# Mutating a minibinder against a DUF3173 family protein

The target is a DUF3173 family protein from Lactococcus lactis.

Target sequence: MKVITKEEIIAQTGISKSVASRVIREGKQEMVKRGYPFYSSKRLSFCPLDIVNDMLGLDLKGLEYNALKSIS

Starting binder: SFEDSLSPEQKKYWKKIKKWYEVAKKAKGNREKRLKAAKKILKLLIKLKLPGYEPVAPILVILEHAEGEDQKSIINASEDYVESLENQ

All structures and binding effects described here are computed predictions, not experimental measurements.

## 1. Positions 51 and 55

Mutating the binder from P to Y at positions 51 and 55 greatly reduces predicted binding. Loop residue P51 only grazes the target, while P55 in helix 3 rests against target Y36 and Y39. With both tyrosines, the binder cannot be placed reliably, so the cause is unclear.

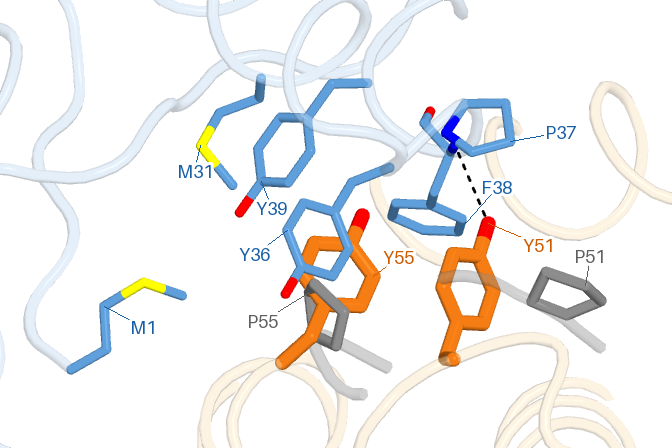
P to Y at positions 51 and 55 near target Y36, P37 and Y39, with old side chains gray, new ones orange and target residues blue. Each close-up shows one of several predicted models, with close polar atoms joined by dashes; some don't hold up in repeat predictions, and the text doesn't count them.

## 2. Position 78

With S to V at position 78, the design is predicted to bind more weakly than the start. Valine turns a glancing contact between helix 4 and target F38 into real packing, but binder D80 loses its packing against target S41. The extra bulk may shift the helix.

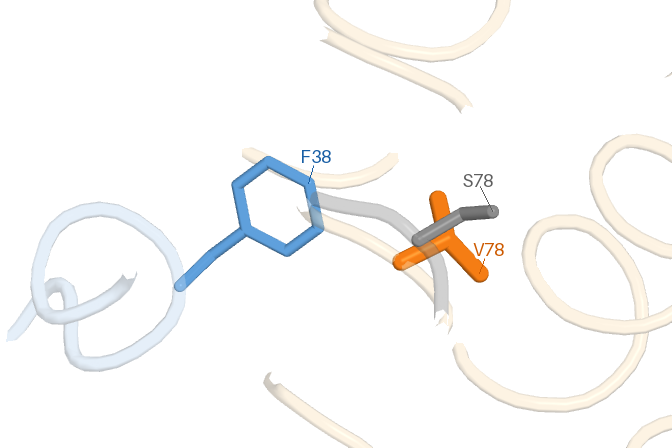
S to V at position 78, beside target F38.

## 3. Position 62

I to F at position 62 reduces predicted binding. This helix 3 residue keeps target F46 and Y65 but trades V3 for L63, and binder D70 leaves target F46. The flat ring probably fits this hydrophobic patch less well than isoleucine.

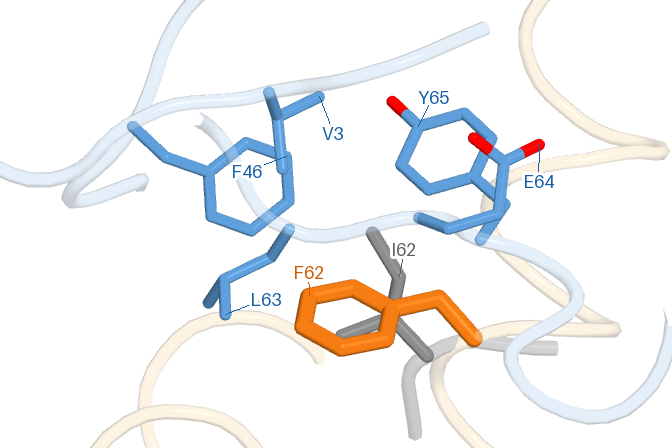
I to F at position 62, among target V3, F46, L63 and Y65.

## 4. Position 55

P to E at position 55 leaves predicted binding essentially unchanged. Glutamate keeps target Y36 and exchanges Y39 for M31, while gains and losses elsewhere seem to cancel. The mutation is not kept.

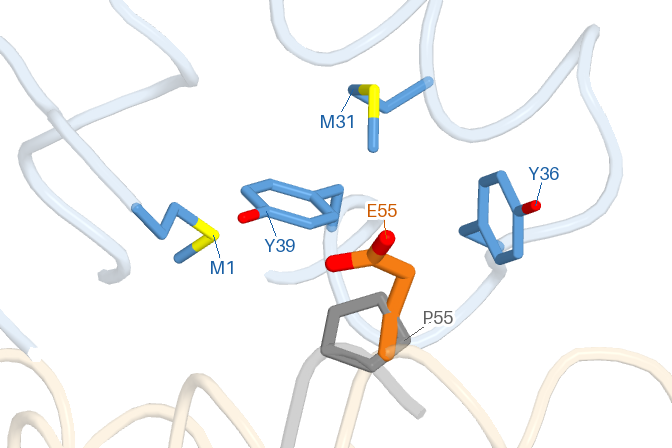
P to E at position 55, with target M31, Y36 and Y39.

## 5. Positions 51 and 55

Combining P to A at position 51 with P to E at position 55 sharply reduces predicted binding, and no dependable complex emerges. Since the glutamate alone is neutral, suspicion falls on losing binder P51, whose rigid ring may shape the loop beside target G35 and P37.

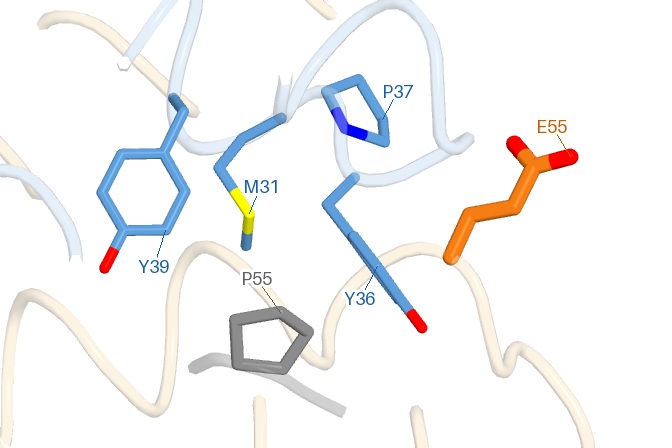
P to E at position 55, overlaid on the earlier pose near target Y36 and Y39.

## 6. Positions 52 and 81

G to H at position 52 and Y to N at position 81 give a design predicted to bind more weakly. The loop histidine, like glycine, only skims the target. In helix 4, asparagine keeps target F38 and hydrogen-bonds to its backbone, but gives up target P37. That bond may be poor compensation for an aromatic ring.

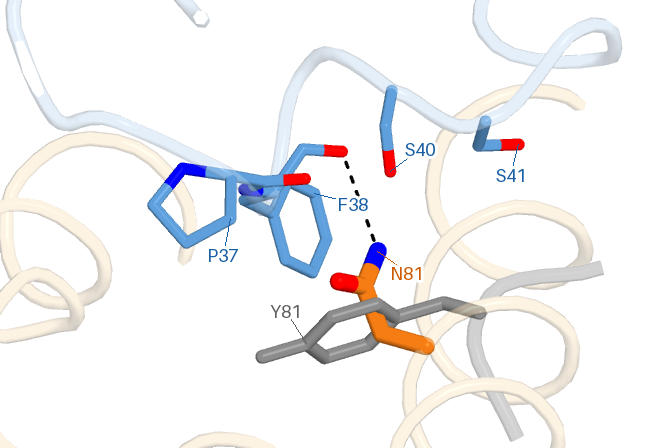
Y to N at position 81, beside target P37 and F38.

## 7. Positions 9 and 52

Predicted binding is about the same after E to S at position 9 and G to I at position 52. Position 9, in helix 1, makes no lasting target contact either way. Isoleucine settles against target P37, but binder D80 loses its hydrogen bond to target S41, perhaps offsetting the gain.

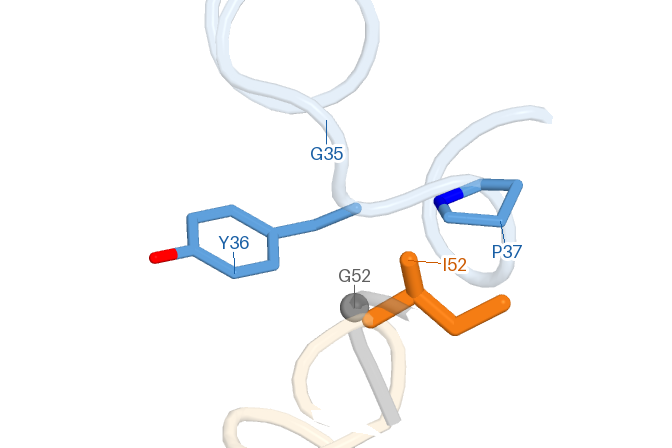
G to I at position 52, near target G35, Y36 and P37.

## 8. Positions 42 and 79

L to I at position 42 with E to D at position 79 strongly reduces predicted binding. Position 42 in helix 2 still meets target F38, and position 79 in helix 4 still brushes target R43. Contacts shift modestly elsewhere but do not explain so large a loss.

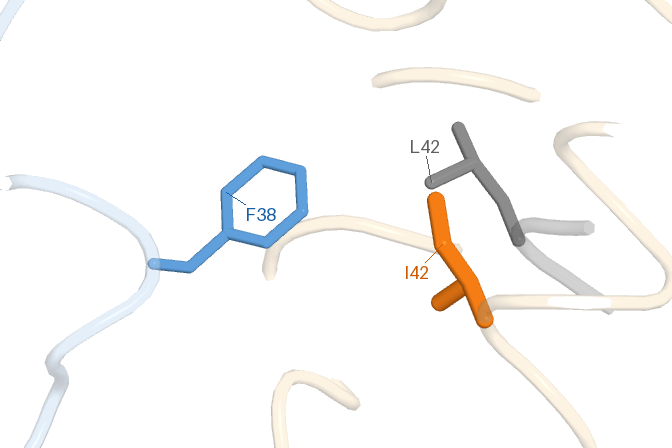
L to I at position 42, beside target F38.

## 9. Position 60

With L to K at position 60, the binder is predicted to bind far more weakly. This helix 3 leucine has no stable target contact, yet the mutant cannot be docked with confidence. A charge here may disrupt the binder's own hydrophobic packing. The start remains the best design so far.

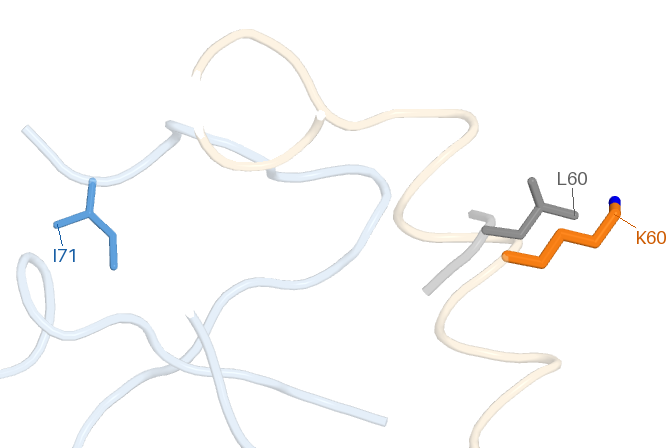
L to K at position 60, with target I71.

## 10. Position 70

D to E at position 70 improves predicted binding. The longer helix 4 side chain leaves target F46 for T5, despite approaching the like charge of target E8. Binder S73 loses a hydrogen bond to the target R43 backbone but nestles against target L44 and S45, and binder I59 gains target Y39. The benefit may come from this broader reseating. This becomes the best design so far, and E70 is carried forward.

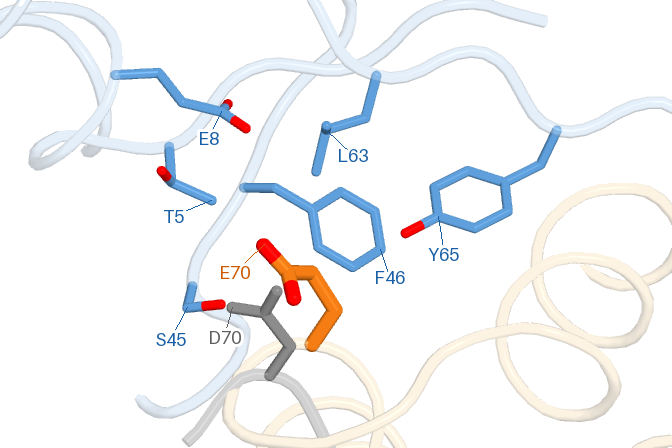
D to E at position 70, among target T5, E8 and F46.

## 11. Position 78

Against that new baseline, S to N at position 78 greatly reduces predicted binding. Asparagine presses against target F38, while binder V56, I59 and I62 lose target F38, Y39 and V3, respectively. As with valine, a larger residue here seems to gain its contact at others' expense.

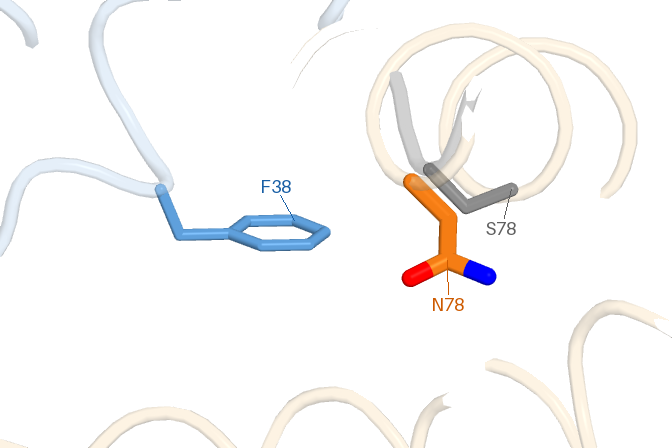
S to N at position 78, beside target F38.

## 12. Positions 59 and 62

Predicted binding falls steeply with I to V at both positions 59 and 62. Each helix 3 side chain loses a carbon, and position 59 no longer reaches target Y39, nor position 62 target V3. Hydrophobic reach appears to matter, though the two effects cannot be separated.

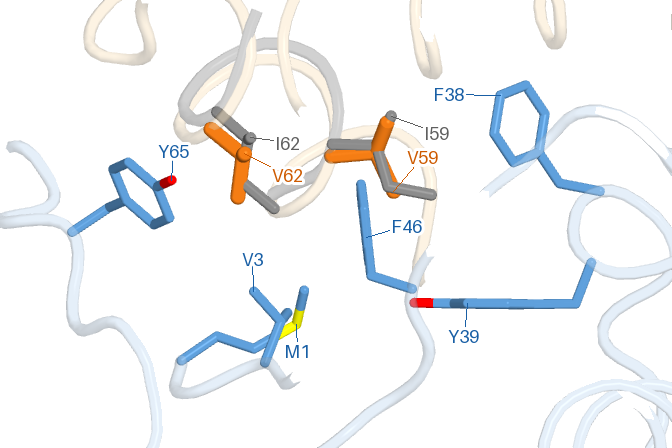
I to V at positions 59 and 62, with target V3, F38, Y39 and F46.

## 13. Positions 78 and 81

The design with S to V at position 78 and Y to F at position 81 is predicted to bind more weakly. Phenylalanine preserves the contacts with target P37 and F38. Valine again engages target F38, while binder V56 loses it, consistent with crowding at position 78.

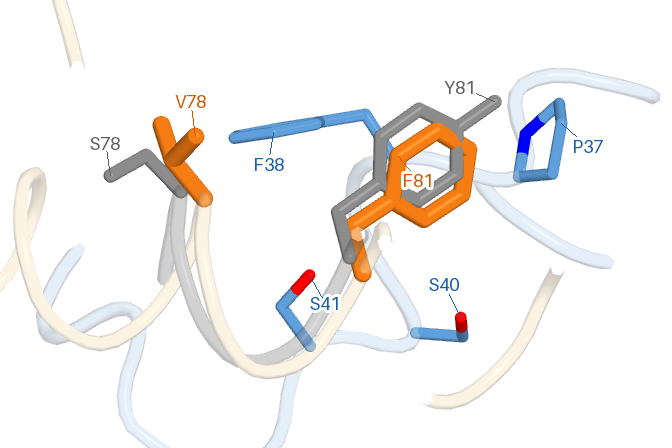
S to V at position 78 and Y to F at position 81, near target P37 and F38.

## 14. Positions 45 and 80

L to D at position 45 and D to N at position 80 greatly reduce predicted binding, leaving the binding mode uncertain. The first puts a charge on helix 2 at the edge of target F38. The second removes the charge behind a salt bridge to target R43. Either could be responsible.

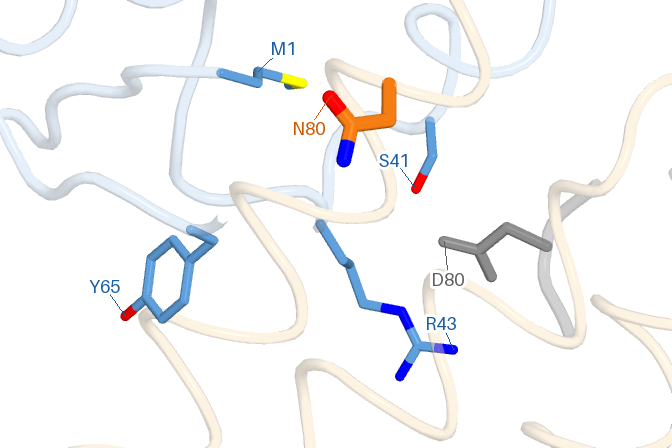
D to N at position 80, overlaid on the earlier pose near target S41 and R43.

## 15. Positions 70 and 81

Predicted binding is reduced by E to Q at position 70 with Y to E at position 81. Glutamine removes the like-charge pairing with target E8 but loses target T5. Binder E81 keeps target F38 and loses P37, as asparagine does, again suggesting a role for the ring.

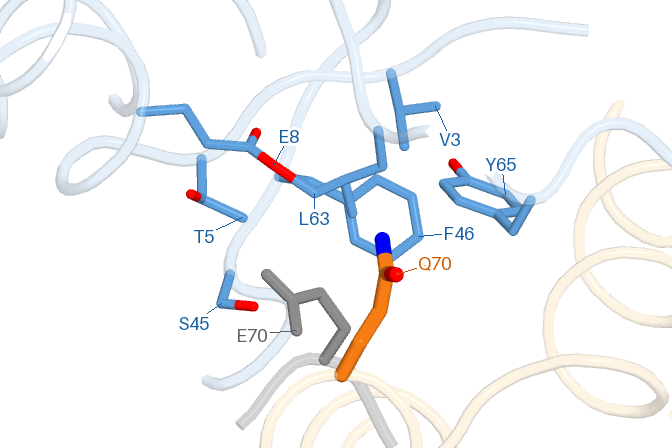
E to Q at position 70, among target T5, E8 and F46.

## 16. Positions 77 and 79

A to L at position 77 plus E to K at position 79 yields much weaker predicted binding and no trustworthy placement. Binder A77 in helix 4 lies against target F38 and L44, where leucine may not fit. Lysine could also repel target R43.

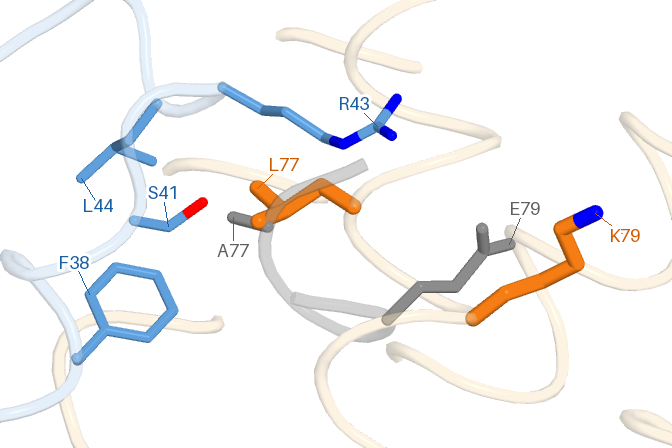
A to L at position 77 and E to K at position 79, near target F38, R43 and L44.

## 17. Positions 74 and 79

I to V at position 74 and E to V at position 79 reduce predicted binding. In helix 4, V74 still meets target F46, while V79 loses the light touch on target R43. Binder V56 and I62 lose target F38 and V3, respectively, so the effect may spread to helix 3.

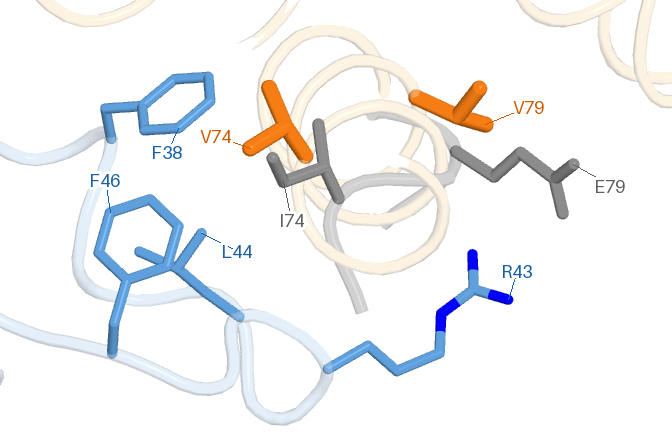
I to V at position 74 and E to V at position 79, with target R43 and F46.

## 18. Positions 70 and 80

After E to W at position 70 and D to P at position 80, predicted binding is far weaker and the complex cannot be modelled reliably. Proline cannot reproduce aspartate's bonds to target S41 and R43 and may distort helix 4. Tryptophan may also be too bulky beside target T5.

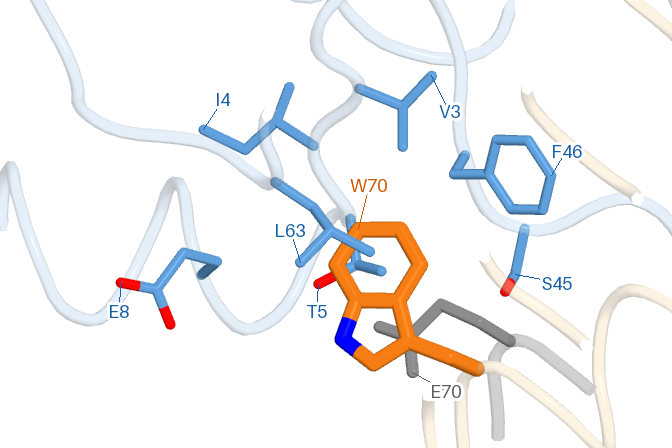
E to W at position 70, near target T5, E8 and F46.

## 19. Positions 55 and 58

With P to E at position 55 and P to K at position 58, the design is predicted to bind much more tightly, and both mutations are kept. Where P55 meets only target Y36 in the best design so far, glutamate lies against target M31, Y36 and Y39 and hydrogen-bonds to Y39. Lysine retains proline's contact with target M1, and binder I62 moves from target V3 to M1.

Replacing both prolines may let helix 3 sit more favorably. E55 alone is neutral in the starting binder and K58 is never tested alone, so neither can take sole credit.

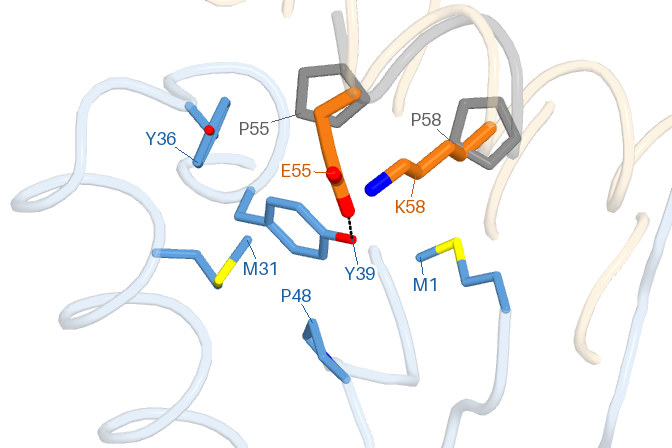
P to E at position 55 and P to K at position 58, with target M1, M31, Y36 and Y39.

## What the target wants from a binder

The best design overall carries E55, K58 and E70, and is predicted to bind much more tightly than the start, with a confidently modelled interface.

Final binder: SFEDSLSPEQKKYWKKIKKWYEVAKKAKGNREKRLKAAKKILKLLIKLKLPGYEEVAKILVILEHAEGEEQKSIINASEDYVESLENQ

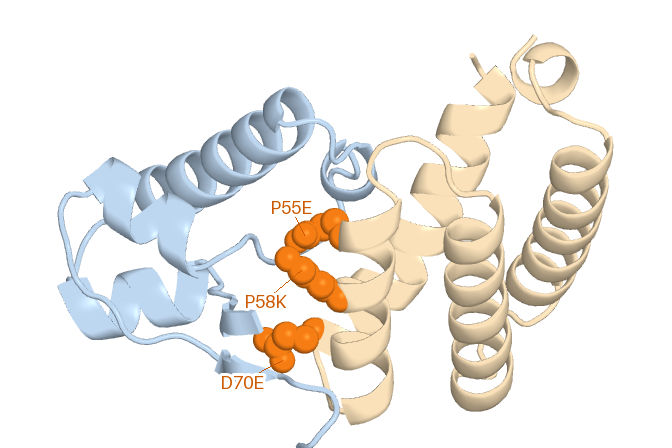
The final complex, with the target pale blue, the binder pale orange and mutated side chains as orange spheres.

The predictions favor a hydrophobic face built mainly from helices 3 and 4. Binder L42, V56, I59, A77 and Y81 surround target F38, while binder I59, I62 and I74 cover target F46. Isoleucine appears preferable at 59, 62 and 74, small residues at 77 and 78, and a ring at 81, though much of this evidence comes from paired mutations.

Around that face, the favored design has binder S73 hydrogen-bonded to target S45, binder N76 to target R43, and binder D80 engaging target S41 and R43. The predictions also favor glutamate at 70, and glutamate at 55 together with lysine at 58. They argue against crowding target F38, replacing binder P51 or D80, and putting charges in place of binder L60 or, less certainly, L45.